# An antibody Fv against a bacterial ArsR-family transcriptional regulator

Target, an ArsR-family regulator: MDAQHDNDFYREGAAKAAQWLRALANEHRLLVLCLLLEADEMSVGELQARIALSQSALSQHLARMREEGLIAFRREAQTLYYRIEHPEVARLMATLKTLFCPDKPPEETA

Starting Fv, with each chain numbered sequentially: VH: QVQLQQSGPELEKPGASVKISCKASGYTFTGHFMNWVKQSHGKSLEWIGLIFPGSGRTSYNQKFRGKATLTVDKSSSTAYMDLLSLTSEDSAVYFCARMRLYPFSIDYWGSGTPVTVSS VL: DIELTQSPAIMSASPGEKVTMTCSASSSVEFLHWYQQKSGTSPKRWIYDASKLASGVPGRFSGSGSGNSYSLTISSVEAEDDATYYCQQSDYGNSTFGSGTKVEIK

Predicted structure:
Amino acid sequence: MDAQHDNDFYREGAAKAAQWLRALANEHRLLVLCLLLEADEMSVGELQARIALSQSALSQHLARMREEGLIAFRREAQTLYYRIEHPEVARLMATLKTLFCPDKPPEETA
Amino acid sequence: QVQLQQSGPELEKPGASVKISCKASGYTFTGHFMNWVKQSHGKSLEWIGLIFPGSGRTSYNQKFRGKATLTVDKSSSTAYMDLLSLTSEDSAVYFCARMRLYPFSIDYWGSGTPVTVSS
Amino acid sequence: DIELTQSPAIMSASPGEKVTMTCSASSSVEFLHWYQQKSGTSPKRWIYDASKLASGVPGRFSGSGSGNSYSLTISSVEAEDDATYYCQQSDYGNSTFGSGTKVEIK
């Protein structure tokens, strides 16, 4: 690859990485992602039961993460269920858990 | 609730191709990996590859590159595997299997699709 | 590519015996899982992430290990444990199965 192609390639990757890192740089958003990593999907109510935030503060974090492409949701009746959107985000969160949170969440139930 | 319904048995001649389907229900199809696994009669499991239906991204065992092609149809929640240029070595049961995004374990398996290649 | 070597390939046990089987990886792996397969059926997730029991798995089963050395133990085997047990390593874009340990209950 020529020098111009290499420079454009790394610039695009660095920009995307910085975007994700900025969206991840918050303890509440990291906790949301850890919960979603273990549970596959969670409603806003389920997340709020586990996170010490007002509903409005939680909703702002969810909106930020969704805008950045980290999470998605589906609607079932009146309830939104959030999930991690990209497997690469799940891999990154798994690495962070291993480094900083050696105690794992409760085991999957039957 | 989670169900992976695979297409029925296939009987083929050497040199033919076959397409196996795996219809998923009971979960968000685009949120989990779909794996394909080969098991020859009386033998161990071989990982063929996986696809993430949300993006269509695939990863293959090197042994199966050029042999297997993985695709999905998001609108019908169905995963497909094409096997090309069949030989007797391809006779096996083929499983689709859902993998969790974390910790990357397979938690549900299809019932298997037998493929017999007779020469 | 990572190879998983399971040992023993075949074992016999009488009801009530403790059995242990091993899964050795050619290099260190982060995620290691075990599956049970009875003859004529699809595999089932049995132990995941080295030591966590899947839903419905009896408490006599346990898993342990890290890095490149893992084991599955049945503290007191029962007739229903007659099956083949496969280990699997998985990472984000690659996976390998072991060759299996067939447990035969006398």

The site comprised helical residues around target Leu37 and from Pro87 to Lys97, a strand bearing Arg83 and Ile84, and loop residues including Asp40. Initially, VH Phe33, Phe52 and Leu101 and VL Tyr92 gathered around target Pro87, while VH Tyr102 lay against Leu37 and Ala94. VH Arg57 and Arg100 met the target's acidic Glu88 and Asp40, respectively.

All structures and binding outcomes here were computed, and none was measured. Each variant was built on and compared with the incumbent, the best design up to that point.

## VH arginine 57 to lysine, arginine 98 to histidine and arginine 100 to histidine

This variant was predicted to engage the target less strongly than the starting design did. Lys57 kept the salt bridge to target Glu88, and His98 lost a marginal contact with Asp40. His100 hydrogen-bonded to Asp40 but gave up arginine's bond to the Glu38 backbone. Shorter reach and reduced positive charge may have mattered, although no substitution was isolated.

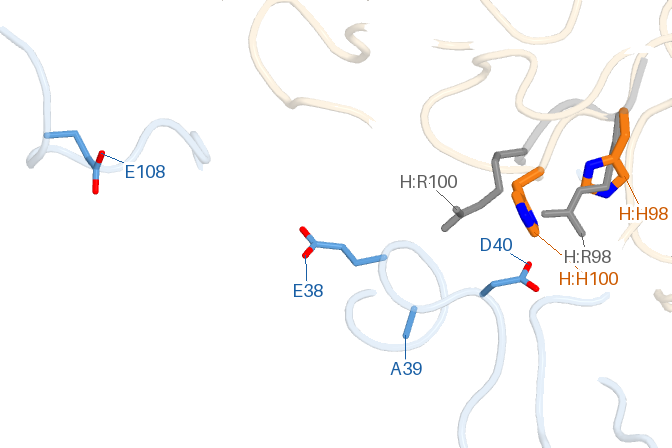
VH arginines 98 and 100 to histidine near target Glu38, Ala39 and Asp40, with old side chains gray, new ones orange and target residues blue. These views use one predicted model apiece and draw its polar contacts as dashes; the text follows the consensus of the predictions, so the two can differ.

## VH arginine 98 to lysine, VL glutamate 30 to asparagine and glycine 93 to tyrosine

With these substitutions, predicted binding went up, and the variant became the incumbent. VH Lys98 no longer grazed target Asp40, and VL Asn30 lacked glutamate's hydrogen bond to Thr98. VL Tyr93 brushed Pro87 and Glu88, where glycine had made no lasting contact. These modest changes did not clearly explain the gain.

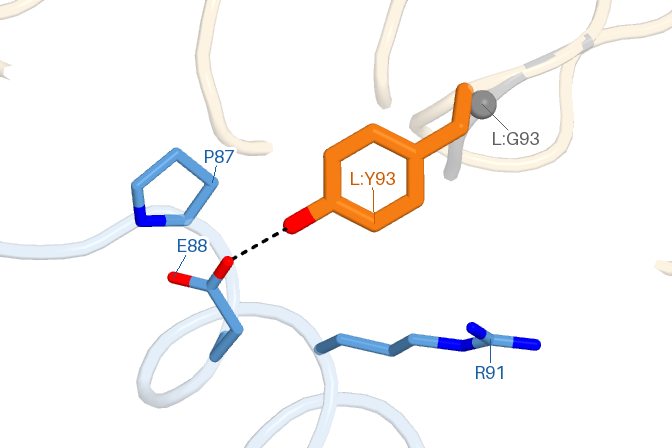
VL glycine 93 to tyrosine beside target Pro87, Glu88 and Arg91.

## VH phenylalanine 33 to tyrosine, arginine 100 to tyrosine and phenylalanine 104 to tyrosine

The three tyrosines brought a large loss of predicted affinity, and no reliable pose emerged. Previously, Phe33 had rested on target Pro87, Arg100 had contacted Glu38 and Asp40, and Phe104 had skimmed Ala94. Either the added hydroxyls or the missing charge could have been responsible.

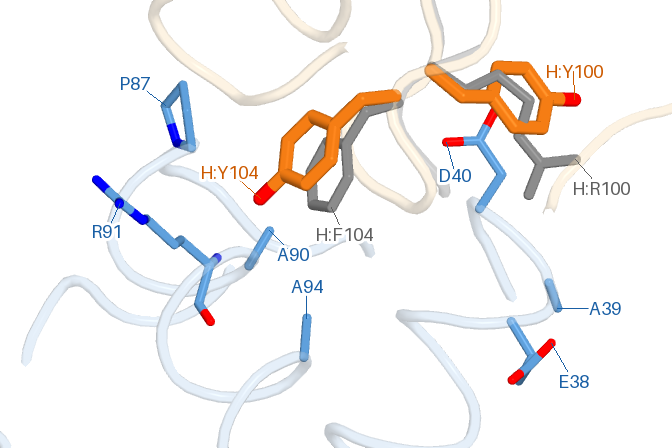
VH arginine 100 and phenylalanine 104 to tyrosine, laid onto the earlier pose near target Glu38, Asp40, Arg91 and Ala94.

## VH phenylalanine 52 to leucine and VL aspartate 91 to asparagine

For this binder, modelled association was strongly disfavored relative to the incumbent, and its placement was uncertain. VH Phe52 had covered target Pro87, and VL Asp91 had formed a salt bridge with target Arg91. Leucine lacks a flat aromatic face and asparagine lacks a charge, so two interactions were put at risk together.

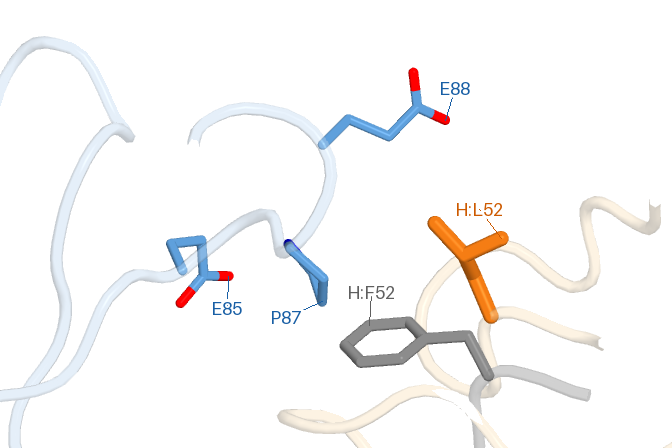
VH phenylalanine 52 to leucine near target Glu85, Pro87 and Glu88.

## VL asparagine 94 to aspartate

The aspartate variant was predicted to engage the target more strongly and replaced the incumbent. Neither residue at this CDR-L3 position made steady contact, although VH Phe104 now packed against target Arg91. The benefit was presumably indirect, perhaps through loop conformation or electrostatics.

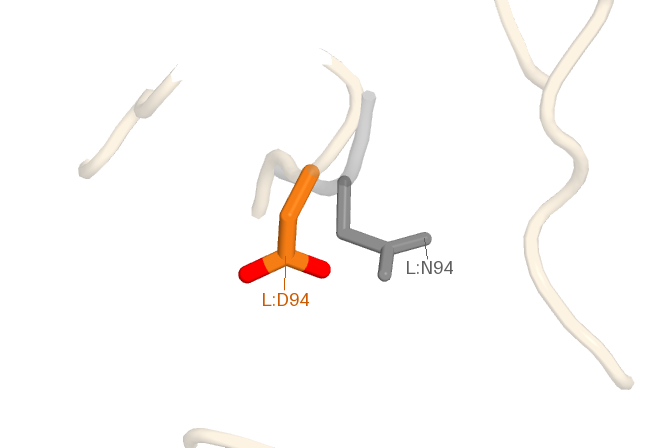
VL asparagine 94 to aspartate, with no target residue close enough to be drawn.

## VL aspartate 91 to serine

When serine was introduced, computed binding fell sharply. The salt bridge to target Arg91 disappeared, as did the packing of VH Phe104 on that arginine. A new hydrogen bond from VL Tyr93 to Glu88 did not compensate. A short, neutral side chain appeared to be a poor substitute for the carboxylate.

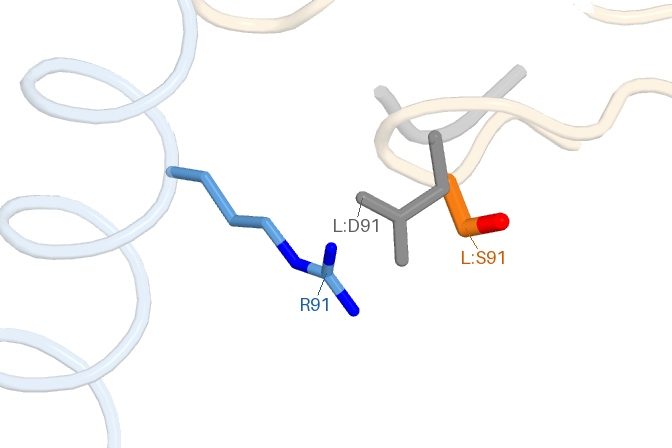
VL aspartate 91 to serine opposite target Arg91.

## VH phenylalanine 33 to tyrosine

Alone, this substitution caused a large drop in predicted affinity. The ring still lay on target Pro87, but VL Tyr92 lost its hydrogen bond to Glu88, and VH Phe104 exchanged Arg91 for Ala94. The extra hydroxyl may have disturbed a close fit, which could also have contributed to the earlier three-tyrosine result.

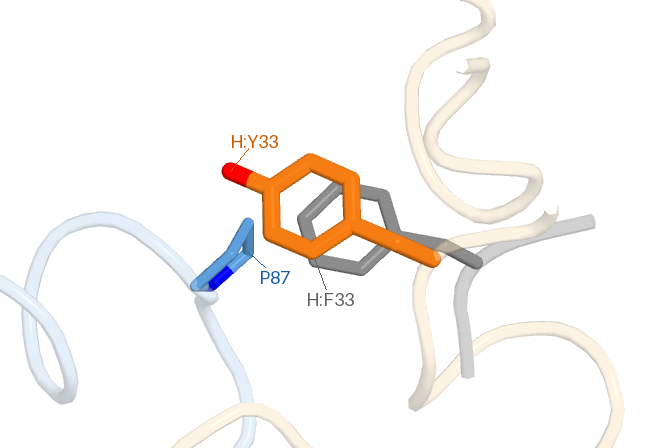
VH phenylalanine 33 to tyrosine against target Pro87.

## VL phenylalanine 31 to serine and tyrosine 92 to arginine

Association was predicted to be much less favorable for this pair. Ser31 lost a faint contact with target Ala94. Tyr92 had packed on Pro87, Glu88 and Arg91 and hydrogen-bonded to Glu88, whereas its replacement met only Arg91, bringing like charges together. VL Tyr93 picked up contacts, but the VL Asp91 salt bridge broke. Repulsion and lost aromatic packing were both plausible causes.

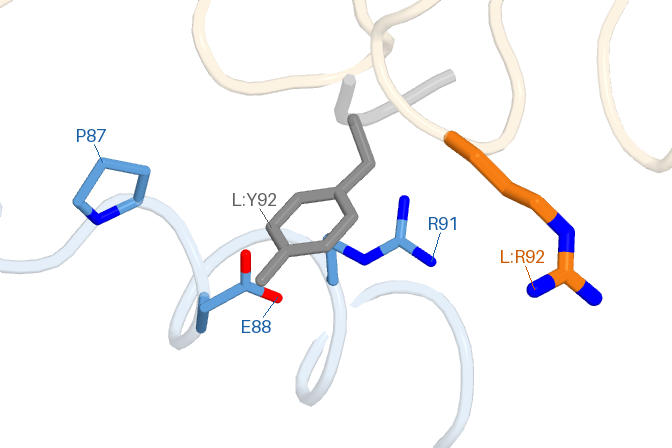
VL tyrosine 92 to arginine near target Pro87, Glu88 and Arg91.

## VH phenylalanine 52 to tryptophan and VL tyrosine 93 to aspartate

The modelled variant engaged the target less strongly than the incumbent did. VH Trp52 preserved packing on target Pro87, while VL Asp93 lost tyrosine's light touch on Pro87 and Glu88. VH Arg100 gained a salt bridge to Asp40, but VH His32 lost its hydrogen bond there, and target Arg91 lost both VH Phe104 and VL Asp91 as partners. The cost could not be assigned to either substitution.

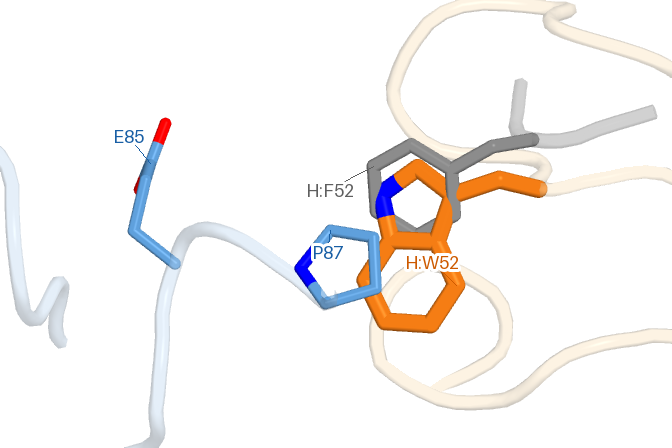
VH phenylalanine 52 to tryptophan beside target Glu85 and Pro87.

## VH arginine 100 to lysine, tyrosine 102 to phenylalanine and VL tyrosine 93 to serine

With this combination, predicted binding went down steeply. VH Lys100 formed a salt bridge with target Asp40, where arginine had only packed, and VH Phe102 added Glu38 and Lys97 to the Leu37 and Ala94 contacts. VL Ser93 merely grazed Arg91. However, the pose shifted, parting VL Asp91 from target Arg91 and VL Tyr92 from Pro87. Local gains apparently failed to repay the disruption elsewhere.

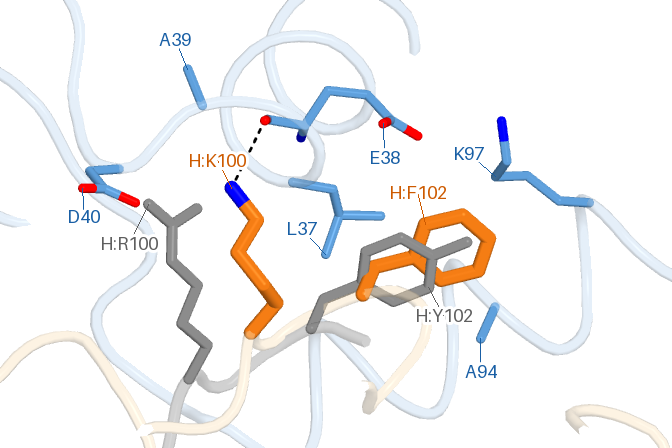
VH arginine 100 to lysine and tyrosine 102 to phenylalanine near target Leu37, Asp40, Ala94 and Lys97.

## VH glycine 31 to alanine, tyrosine 102 to lysine and VL tyrosine 92 to phenylalanine

These changes gave a large predicted loss of affinity and left the complex without a dependable arrangement. VH Gly31 had only skimmed target Arg83. Lysine put a charge where VH Tyr102 had covered the nonpolar Leu37 and Ala94, and VL Phe92 lacked the hydroxyl for bonding to Glu88. Their separate effects remained unknown.

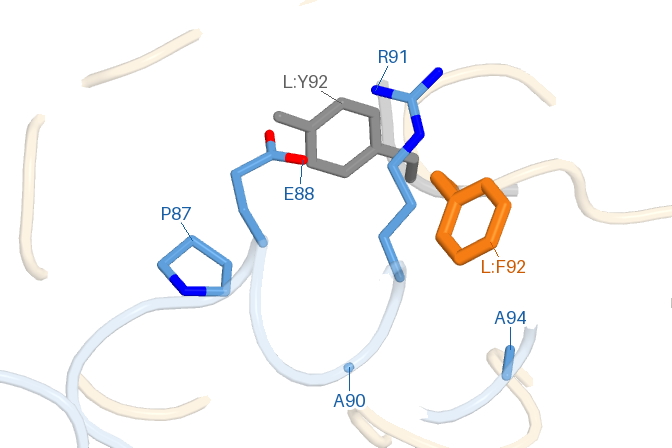
VL tyrosine 92 to phenylalanine near target Pro87, Glu88, Ala90 and Arg91.

## VH arginine 100 to glycine

For the glycine variant, computed association was heavily disfavored, and no convincing pose was found. Arginine had packed against target Asp40. Glycine removed both that surface and the positive charge beside an acidic patch, and it may also have loosened CDR-H3.

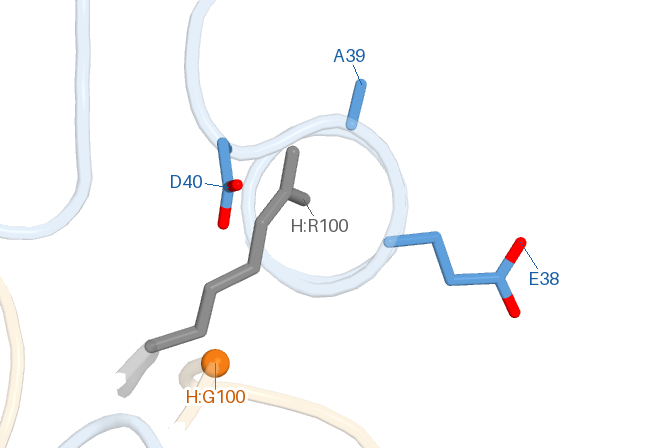
VH arginine 100 to glycine near target Glu38, Ala39 and Asp40.

## VH leucine 101 to tyrosine

The tyrosine variant was predicted to engage the target far less strongly and could not be placed reliably. Leucine had nestled among target Ile84, Pro87 and Ala90. This nonpolar recess probably had too little room for a rigid ring tipped with a hydroxyl.

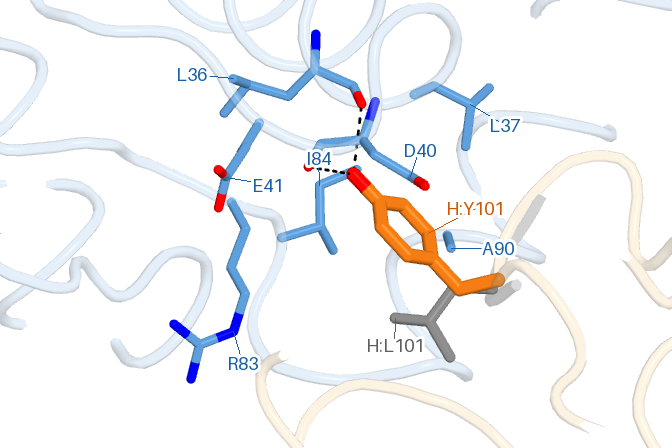
VH leucine 101 to tyrosine near target Leu37, Asp40, Ile84 and Ala90.

## VH leucine 101 to tryptophan

With tryptophan here, expected binding dropped markedly, again without a trustworthy pose. Indole offers ample hydrophobic surface but is much broader than the leucine that had fitted against target Ile84, Pro87 and Ala90. Shape seemed to matter as well as hydrophobicity.

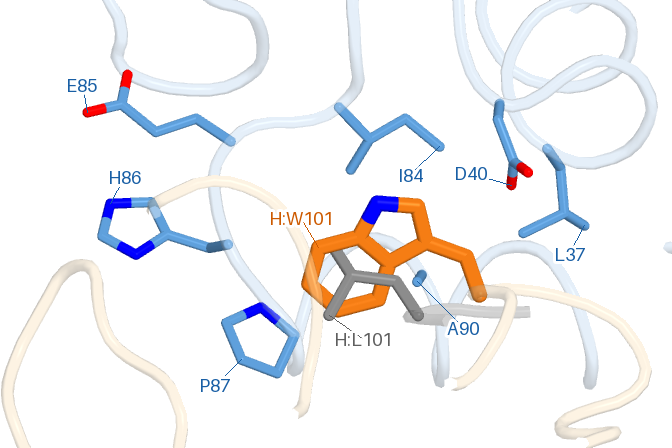
VH leucine 101 to tryptophan among target Leu37, Ile84, Pro87 and Ala90.

## VH arginine 100 to tyrosine and VL tyrosine 92 to glutamate

This variant showed a large loss in predicted affinity. VH Tyr100 only grazed target Asp40, on which arginine had packed. VL Glu92 forfeited tyrosine's contacts with Pro87 and Glu88 and scarcely reached Arg91, forming no salt bridge despite its complementary charge. Both positions thus contributed less contact than before.

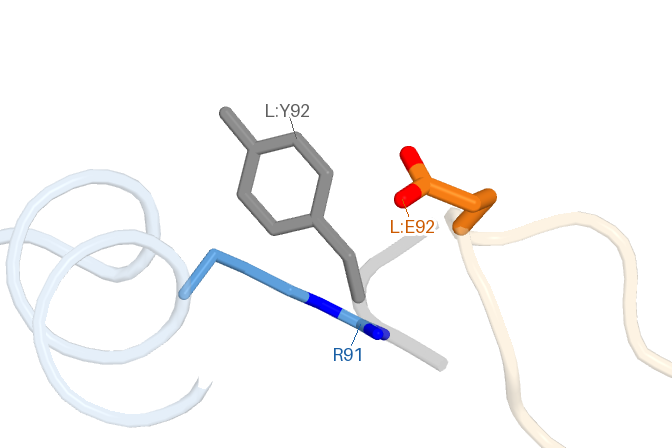
VL tyrosine 92 to glutamate near target Arg91, with the old binder laid onto the new pose.

## VL aspartate 91 to valine

For the valine variant, predicted association was far less favorable than for the incumbent. As with serine, the salt bridge to target Arg91 vanished along with the VH Phe104 packing. Polar and nonpolar replacements had now fared similarly, suggesting that the negative charge mattered.

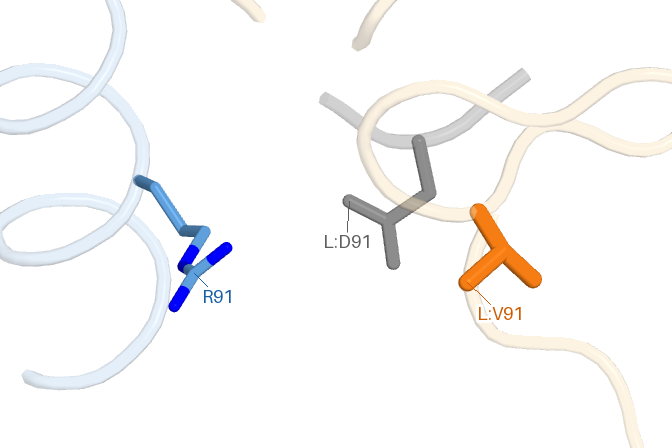
VL aspartate 91 to valine opposite target Arg91.

## VH leucine 101 to alanine

The alanine variant engaged the target much less strongly in the prediction, and its position was unresolved. A methyl group probably could not span target Ile84, Pro87 and Ala90 as leucine had. The recess appeared to penalize underfilling as well as excess bulk.

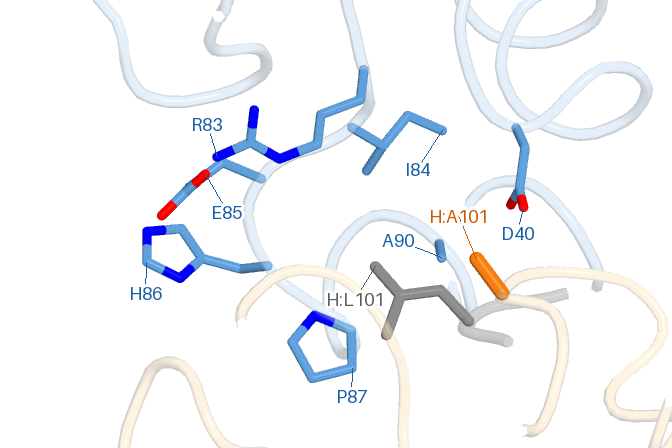
VH leucine 101 to alanine near target Ile84, Pro87 and Ala90.

## VH leucine 101 to methionine and phenylalanine 104 to leucine

With these substitutions, predicted binding rose, and the variant became the incumbent. Met101, flexible and close to leucine in size, retained the packing on target Ile84, Pro87 and Ala90, while Leu104 gave up phenylalanine's contact with Arg91. VH Arg100 gained a hydrogen bond to the Leu37 backbone. VL Tyr92 traded Glu88 for Ala90, and VL Tyr93 took over the hydrogen bond to Glu88.

The VL Asp91 salt bridge was lost, so that pairing was not indispensable in every setting. The rearranged contacts may have compensated, but neither substitution could be credited alone.

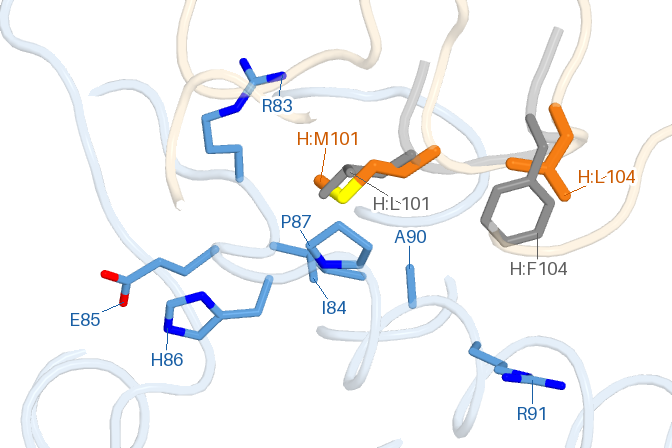
VH leucine 101 to methionine and phenylalanine 104 to leucine near target Ile84, Pro87, Ala90 and Arg91.

## The resulting design

The best design overall carried VH Lys98, Met101 and Leu104 with VL Asn30, Tyr93 and Asp94. It had a confidently modelled interface and was predicted to bind far better than the starting Fv.

Final sequence: VH: QVQLQQSGPELEKPGASVKISCKASGYTFTGHFMNWVKQSHGKSLEWIGLIFPGSGRTSYNQKFRGKATLTVDKSSSTAYMDLLSLTSEDSAVYFCAKMRMYPLSIDYWGSGTPVTVSS VL: DIELTQSPAIMSASPGEKVTMTCSASSSVNFLHWYQQKSGTSPKRWIYDASKLASGVPGRFSGSGSGNSYSLTISSVEAEDDATYYCQQSDYYDSTFGSGTKVEIK

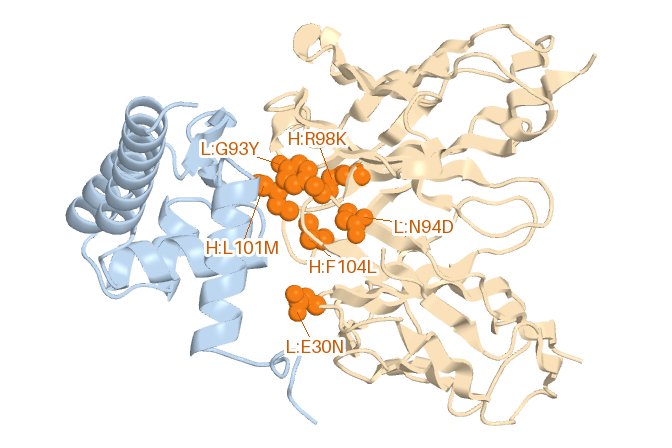
The whole final complex, with the target pale blue, the binder pale orange and side chains that differ from the start as orange spheres.

## What this target wants from a binder

The predictions favored a close nonpolar fit around target Pro87, with phenylalanines at VH 33 and 52 and a medium-sized side chain, leucine or methionine, at VH 101 against Ile84 and Ala90. They also favored keeping tyrosine at VH 102 over Leu37 and Ala94 and at VL 92 against Arg91, although those positions and VH 52 were changed only in combinations.

Around this core, the preferred design placed VH Arg100 and His32 at target Asp40, and VH Arg57 and VL Tyr93 at Glu88. Aspartate was favored at VL 91, even though its salt bridge was absent from the final model, and at VL 94, away from direct contact.

The predictions argued against aromatic rings or alanine at VH 101, tyrosine at VH 33, glycine at VH 100 and neutral residues at VL 91. Less directly, they disfavored either charge at VL 92 and new contacts gained at the expense of the surrounding fit.